The target is glycine cleavage system H protein 1 from Pseudomonas aeruginosa, a member of a family of small lipoyl carrier proteins. The site combines a strand and loop near its N terminus, neighbouring loops and a helical stretch near its C terminus. The binder is a 112-residue nanobody, numbered sequentially along the chain and not by an antibody scheme. All structures and outcomes described here come from computation, and none has been measured.

Target sequence: MSKLRFTTDHEWLRQDDDGLLTVGITAYAQDALGDVVFVQLPELGEHAAGSEVAVLESVKAASNILMPLDGEVVAINDALPDAPELVNQDPLGEAWFFRFRPADAGAWEKLLDQAAYDRLLNANADA

Starting nanobody: EVQLVESGGGLVQAGGSLRLSCVASGISISDDAMAWYRQPPGNERDWVATILLGITKYADSVKGRFTVSRDNAKNTLYLQMNSLEPEDTATYYCWDLYDDIWGQGTLVTVSS

Computed backbone of the complex, before any changes:
């Protein structure tokens, strides 16, 4: 099974051991934002799906990160506020944002797999 | 046979409302990522709205006026369109992103 899933808000999720999910933004999202200069990470604890849990600011724009599923944030990447350029340099690796325990483990299966995410990107790119 | 069928389109005056339906058969859409797109006459297909696991997103041009919802018992996706403007005139399509299935579309015409 794939360990990587996506939201329609251009977040990636990785299923880790122990049932935690790690969250970051896709290569598409960081490219659309441009040079990231500020990251505000979520508070630990419970967050409802769709709530605004993080802020990214680039030289071009500000964007909010939405909580992808109901769950409990248990870890944040403390390196990001000190080095926001990591979001551009390694969005799928070093620039993870937070880890959380989903309230419903079954929700993982409903997220977009890579093929569905690629279709979303292609449909929006058709001109 | 797997298909999505849109309905509810028609002619409406500016300021009016319509509710579009997208009925799925041959598949369940209750947990699928779904979207509404529209194609104005002579123009490109534009994104309108997306729903995934209860989280909805809207294009800026329709935000506050359009609402996506889903009735799992009827295997149906809805688009409630309020405060319609002539610029909303288009053929509206539903799309199941996970299964990559598009409906055939329903025409909405908004007169001034």
């Amino acid at each position: 099974m794939s360990k990587l899933r996506f939201t329609t808000d251009h977040e990636w999720l990785r299923q880790d051991d122990d049932g935690l999910l790690t969250v970051g933004i896709t290569a598409y999202a960081q490219d659309a934002l441009g040079d990231v200069v500020f990251v505000q990470l979520p508070e630990l604890g419970e967050h409802a799906a769709g709530s605004e849990v993080a802020v990214l600011e680039s030289v071009k724009a500000a964007s909010n990160i939405l909580m992808p599923l109901d769950g409990e944030v248990v870890a944040i990447n403390d390196a990001l506020p000190d080095a926001p350029e990591l979001v551009n340099q390694d969005p799928l690796g070093e620039a993870w944002f937070f880890r959380f325990r989903p309230a419903d483990a079954g929700a993982w299966e409903k997220l977009l797999d890579q093929a569905a995410y690629d279709r979303l990107l292609n449909a929006n790119a058709d001109a | 046979e797997v298909q999505l069928v849109e309905s509810g389109g028609g002619l409406v005056q500016a300021g009016g409302s319509l509710r579009l339906s997208c009925v799925a058969s041959g598949i369940s859409i209750s947990d699928d990522a779904m979207a509404w797109y529209r194609q104005p006459p002579g123009n490109e297909r534009d994104w309108v709205a997306t729903i995934l696991l209860g989280i909805t997103k809207y294009a800026d041009s329709v935000k506050g006026r359009f609402t996506v919802s889903r009735d799992n018992a009827k295997n149906t996706l809805y688009l409630q369109m309020n405060s319609l403007e002539p610029e909303d005139t288009a053929t509206y399509y539903c799309w199941d992103l996970y299964d990559d299935i598009w409906g055939q579309g329903t025409l909405v015409t908004v007169s001034s």

In the starting model, the binder's CDR2 lies across target T7, T8, D9, A49, G50 and K110, and CDR1 also reaches K110. CDR3 and framework residue Y37 meet the target helix around R119 to N124. Each candidate makes substitutions in the template, meaning the best nanobody so far, and is compared with it.

## Candidate 1: A33V+L52T+L97T+D100F

Binder A33 grazes target L112, and L52 rests on target T7 and T8. In CDR3, L97 touches target L120 and hydrogen bonds through its backbone to target R119, which D100 also contacts. The candidate is far inferior by the score, and the template stays. No reliable binding arrangement emerges, so the loss cannot be traced to any one substitution.

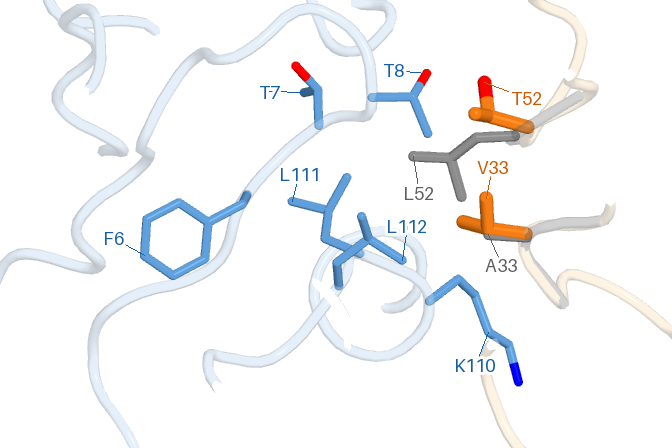
L52T and A33V, laid onto the earlier design's pose near target T7, T8 and L112, with old side chains gray, new ones orange and target residues blue. Each close-up shows one of several predicted models, with close polar atoms joined by dashes; a bond that most other predictions lack is treated as absent in the text.

## Candidate 2: L53G

Binder L53, in CDR2, lies against target K110. Its replacement is predicted to diminish binding greatly and is discarded. The model cannot place this nanobody with confidence. Glycine removes the side chain and loosens the backbone, so the likely cost is lost nonpolar contact with the lysine, a less ordered loop, or both.

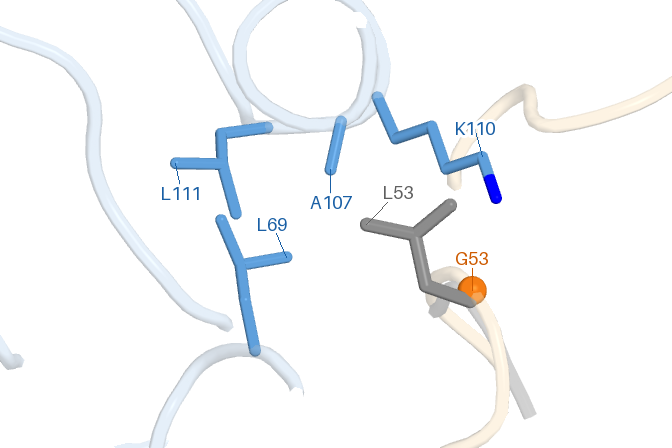
L53G with target L69, A107, K110 and L111.

## Candidate 3: A33L+L52G+L53R+Y98L

Binder A33 sits at the edge of target L112, L52 covers target T7 and T8, L53 meets target K110, and Y98 makes a backbone hydrogen bond to target R119. By the score this set is far inferior, and it is dropped. The complex is too uncertain to read contacts from. An arginine beside the target's lysine could be repulsive, but the other substitutions may matter as much.

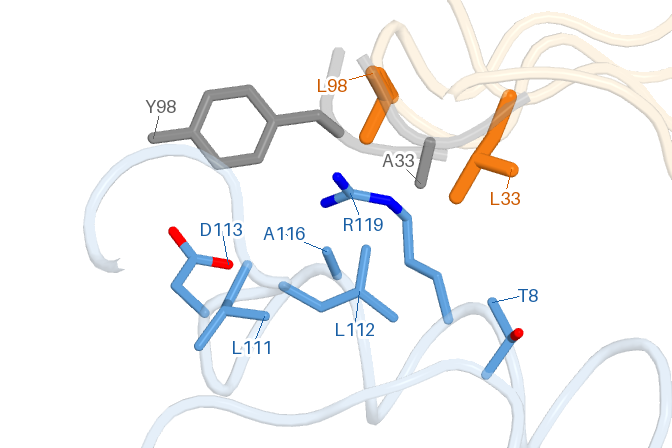
Y98L and A33L with target T8, L112, A116 and R119.

## Candidate 4: T50Q+L52M+L53F+L97F

In CDR2, binder T50 and L52 share target T8, with L52 also on T7 and L53 on target K110. Binder L97 engages target R119 and L120. A large drop in binding is predicted, leaving the template unchanged. There is no dependable model of the complex. Crowding is plausible, since the new side chains are longer or bulkier, but it is not demonstrated.

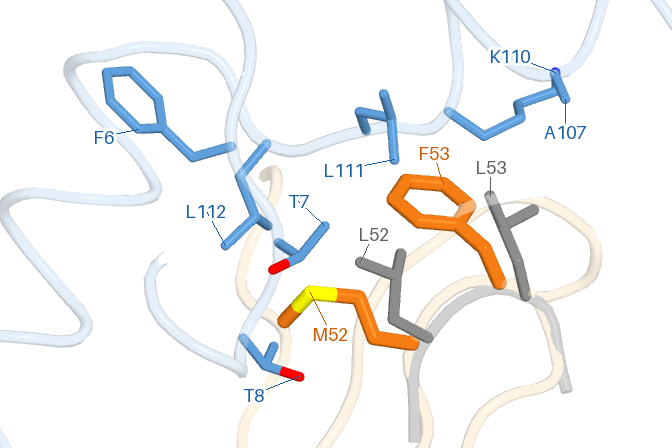
L52M and L53F, laid onto the earlier design's pose near target T7, T8 and K110.

## Candidate 5: L52H

Binder L52 makes only nonpolar contact, with target T7 and T8. Histidine here is predicted to boost binding, and this candidate becomes the template.

H52 gives up T7, keeps T8, reaches target L111 and L112, and hydrogen bonds to the backbone of target K110. Binder L97 also gains contact with target L112 and R119. The likely advantage is that a flat ring with polar nitrogens can both lie against the leucines and satisfy a backbone group, which a leucine side chain cannot do.

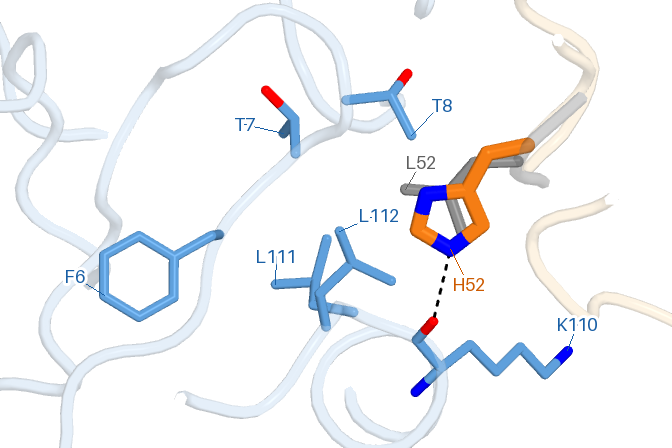
L52H with target T7, T8, K110, L111 and L112.

## Candidate 6: T56L

Binder T56 is in CDR2 but has no lasting contact with the target. The candidate is inferior by the score and is set aside. L56 finds no partner either, while binder L97 loses its close contact with target L112 and R119. The effect seems indirect, and the contacts do not reveal how it arises.

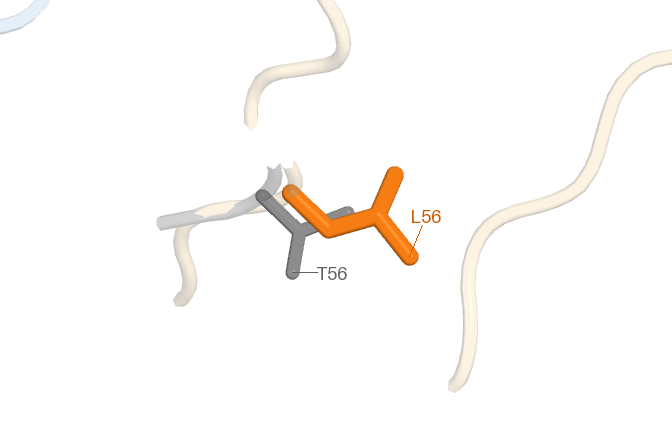
T56L, with no target residue near enough to be drawn.

## Candidate 7: L53K

This substitution puts a positive charge at binder position 53, where leucine leans on target K110. Predicted binding is sharply diminished, so L53 stays. No trustworthy pose is found. Repulsion between the two lysines is a reasonable inference, though the result with glycine suggests that losing leucine is costly in itself.

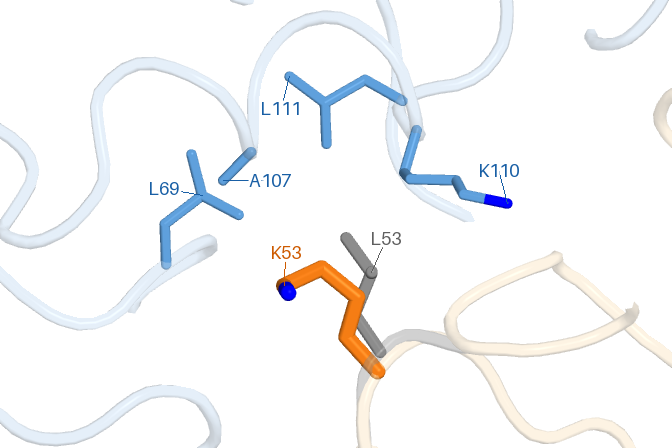
L53K with target L69, A107, K110 and L111.

## Candidate 8: T50S+I55L+D99W+D100N

Binder T50 touches target T8, and I55 covers target A49 and G50. Binder D100 lies against target R119, which D99 only brushes. The result is far inferior by the score and is not kept. The nanobody has no well-defined placement. Removing two negative charges near the target's arginine may contribute, but the CDR2 substitutions cannot be excluded.

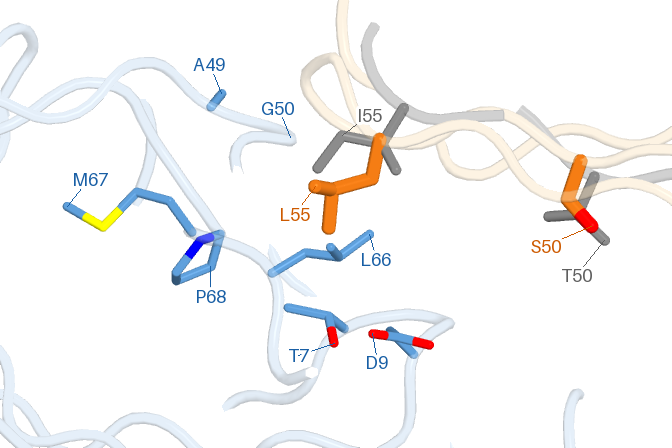
I55L and T50S with target T7, D9, A49, G50 and P68.

## Candidate 9: D31N+L97Y+Y98F+D100N

Binder D31 forms a salt bridge with target K110. Binder L97 touches target L112, R119 and L120, both L97 and Y98 bond to R119 through their backbones, and D100 sits against it. These substitutions are predicted to diminish binding severely, and the template stands. The model settles on no clear complex. Neutralizing acids beside both basic target residues is one possible cause, and a bulky ring at binder position 97 is another.

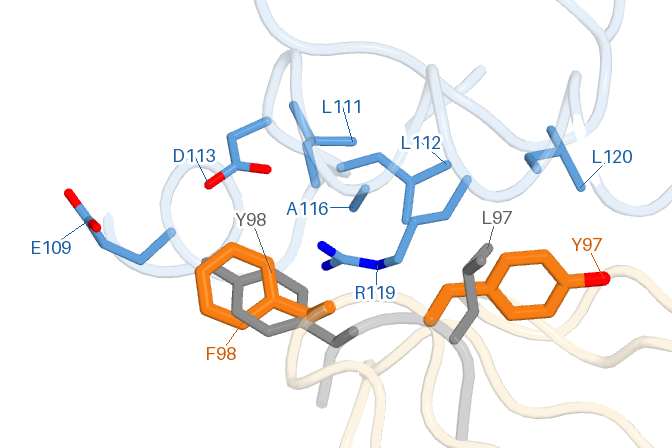
Y98F and L97Y with target L112, A116, R119 and L120.

## Candidate 10: K57H

Binder K57 lies against target D9 and forms a salt bridge with it. The candidate is about level with the template by the score, and lysine is retained. H57 still touches D9 but makes no salt bridge. That charge pair therefore seems to add little in this template, perhaps because water competes for it.

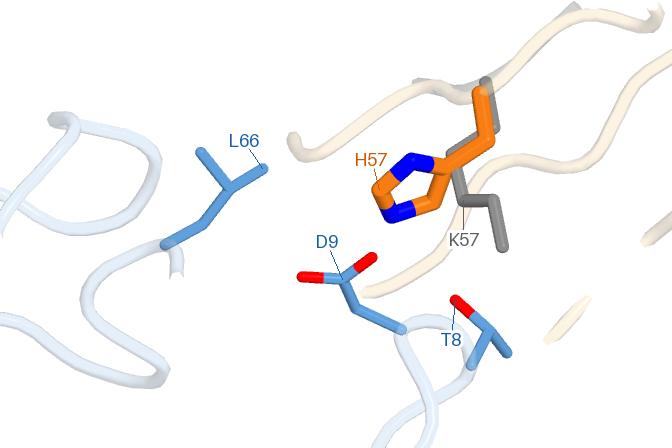
K57H with target T8, D9 and L66.

## Candidate 11: H52Y

Binder H52 contacts target T8, L111 and L112 and bonds to the backbone of target K110. Tyrosine proves inferior by the score, so histidine remains.

Y52 keeps these contacts and adds a hydrogen bond to the backbone of target L112. However, binder I55 loses target A49, and binder K57 loses its close contact with target D9. The longer side chain may shift the rest of CDR2, costing more than the extra bond returns.

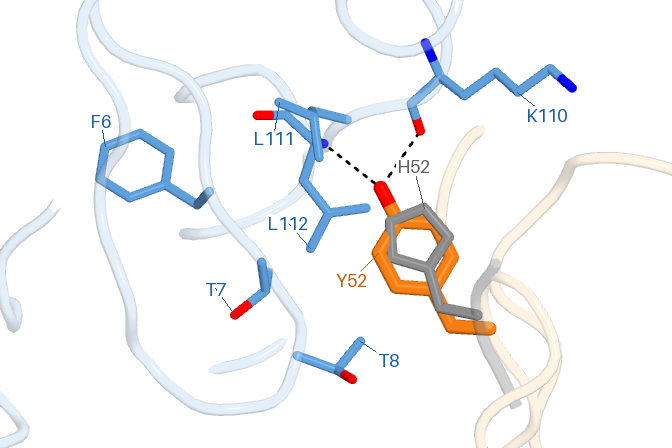
H52Y with target T8, K110, L111 and L112.

## Candidate 12: G54A+I55S+L97I+Y98N

Binder G54 has no steady partner, and I55 rests on target A49 and G50. Binder L97 touches target L112, R119 and L120, and both it and Y98 make backbone hydrogen bonds to R119. Together the substitutions are predicted to boost binding greatly, and all four enter the template.

A54 takes over the contact with target A49, while S55 hydrogen bonds to target D9. I97 lies on target A116 and L120, and both backbone bonds to R119 survive. Elsewhere, binder A33 closes on target L112 and binder D100 gains a salt bridge to R119, while binder Y37 leaves target A123 and H52 leaves L112. Compact side chains may let both loops seat better, but no single substitution can be credited.

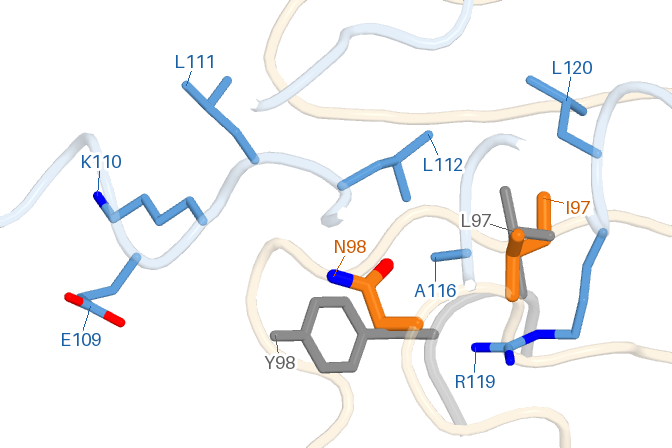
L97I and Y98N with target L112, A116, R119 and L120.

## Candidate 13: H52L+A54G+S55I+N98F

Binder H52 touches target T8 and L111 and bonds to the K110 backbone. Binder A54 meets target A49, S55 bonds to target D9, and the N98 backbone bonds to target R119. By the score the candidate is inferior, and it is not carried forward.

L52 returns to target T7 and T8, G54 touches nothing steadily, and I55 spreads over target A49, G50 and P68. F98 keeps the backbone bond and reaches target K110. Binder Y37 and W95 gain contact with the target helix, but K57 loses a bond to the target T8 backbone. The added nonpolar contact apparently does not repay CDR2's lost hydrogen bonds.

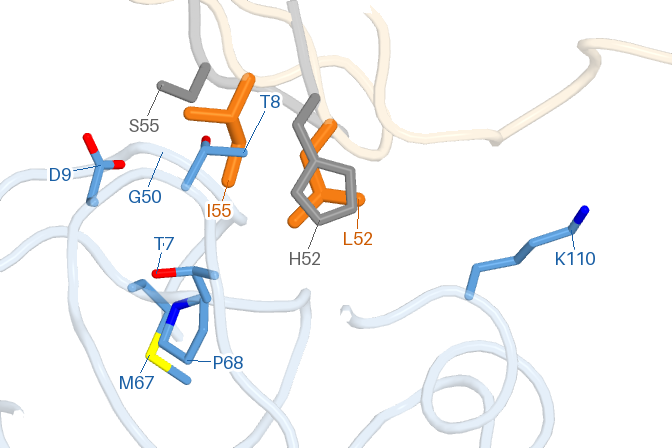
H52L and S55I with target T7, T8, D9, G50, P68 and K110.

## Candidate 14: D31E+H52Y+L53I+K57Y

Binder D31, H52 and L53 surround target K110, providing a salt bridge, a bond to its backbone and nonpolar contact, respectively. L53 also touches target L69, and binder K57 bonds to target D9 and the T8 backbone. Predicted binding falls steeply, and the template holds. No credible pose remains to inspect. H52Y was unfavorable alone in an earlier template, but its share here is unknown.

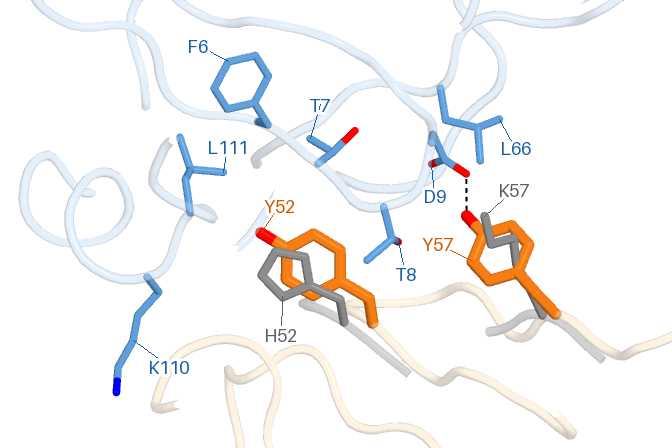
H52Y and K57Y with target T8, D9, K110 and L111.

## Candidate 15: T50I+L53Y+D99G+D100S

Binder T50 touches target T8, and L53 lies on target L69 and K110. Binder D100 has a salt bridge to target R119, with D99 at the fringe of that residue. This combination is inferior by the score and is rejected.

I50 and Y53 preserve the old contacts, Y53 adds a bond to the target A107 backbone, and binder W47 reaches target A127. G99 remains peripheral, while S100 touches R119 without a salt bridge. That missing charge pair is a plausible cause, although no candidate isolates it.

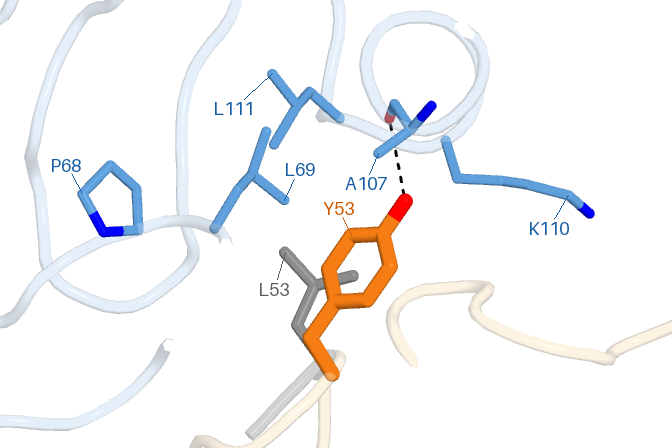
L53Y with target L69, A107 and K110.

## Candidate 16: N98L

Binder N98 engages target R119 through a backbone hydrogen bond. Leucine is predicted to diminish binding, so asparagine stays. L98 keeps the bond and adds contact with target L112, so the contacts do not explain the decline. Asparagine may suit the loop's shape or its exposure to water better.

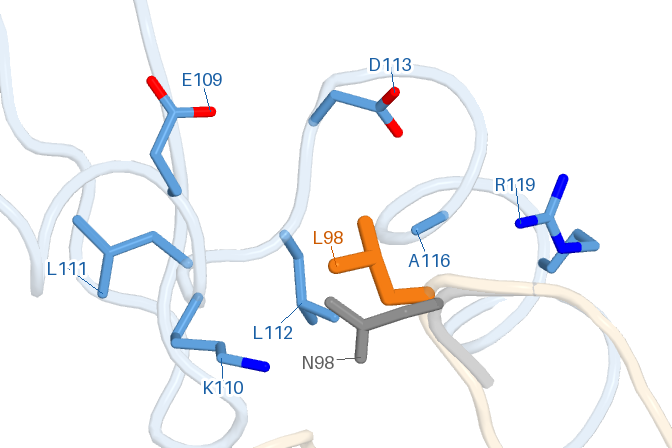
N98L with target L112, A116 and R119.

## Candidate 17: A54L

The methyl group of binder A54 rests on target A49. The larger side chain is inferior by the score and is not adopted. L54 touches the same residue and gains no other partner. This patch probably offers too little surface to bury a leucine.

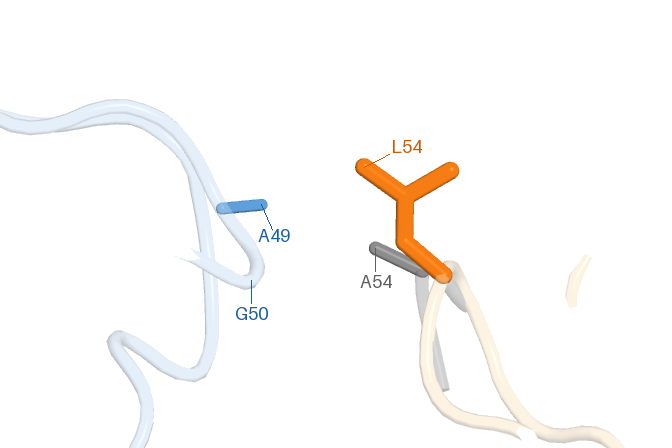
A54L with target A49 and G50.

## Candidate 18: H52L+A54G+S55T+D99E

Binder H52 engages target T8, L111 and the K110 backbone, A54 touches target A49, and S55 bonds to target D9. Binder D99 only skims target R119. The set is predicted to diminish binding greatly, and the template is kept.

L52 retains just target T8, G54 has no steady contact, T55 scarcely reaches D9, and E99 stays peripheral. Binder Y37 regains target A123, but I97 loses target L120. Candidate 13 shares H52L+A54G and declines less, perhaps because its I55 supplies alternative contacts that T55 does not.

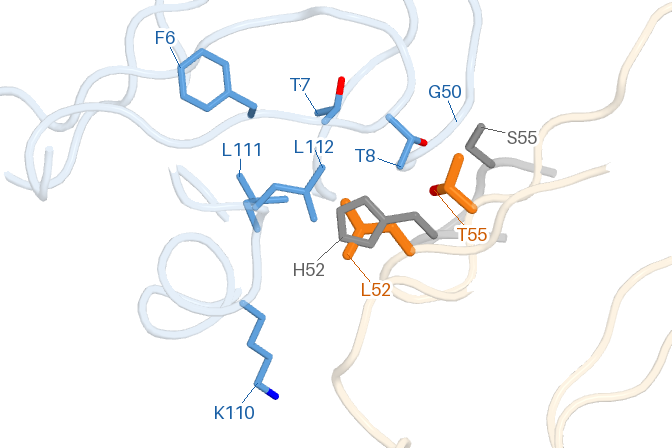
H52L and S55T with target T7, T8, K110 and L111.

## The resulting design

The best design is candidate 12, which carries L52H+G54A+I55S+L97I+Y98N relative to the start. It is far superior to the starting nanobody by the score, although its modelled interface is only moderately confident.

Final nanobody: EVQLVESGGGLVQAGGSLRLSCVASGISISDDAMAWYRQPPGNERDWVATIHLASTKYADSVKGRFTVSRDNAKNTLYLQMNSLEPEDTATYYCWDINDDIWGQGTLVTVSS

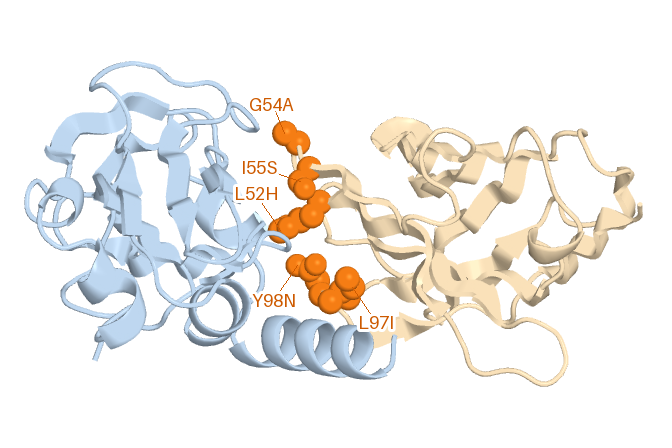
The whole final complex, with the target pale blue, the binder pale orange and side chains that differ from the start as orange spheres.

## What the target wants

Around target T8, K110 and L111, the predictions favor histidine at binder position 52, which combines a compact ring with a hydrogen bond to the target backbone, and leucine at 53, lying on target L69 and K110. Both preferences have support from single substitutions. Binder D31 supplies the opposite charge to K110, while A33 and T50 make small contacts with target L112 and T8, though none of these three is tested alone.

Near target A49 and D9, the favored arrangement is alanine at binder position 54 and a small hydrogen-bonding serine at 55. Binder K57 bonds to D9 and the T8 backbone, but histidine does about as well in an earlier template.

On the target helix, the preferred design places binder W95 against R119 and A123, and the branched, nonpolar I97 against A116 and L120. Target R119 is held by the backbones of binder I97 and N98 and by the negative charge of D100.

The predictions argue against glycine or lysine at binder position 53, tyrosine at 52, and leucine at 54, 56 or 98. More tentatively, they discourage removing the acids that face target K110 and R119. Extra bulk is not favored merely because it adds a contact, and the best modelled fit comes from modest side chains that leave the surrounding hydrogen bonds and charge pairs intact.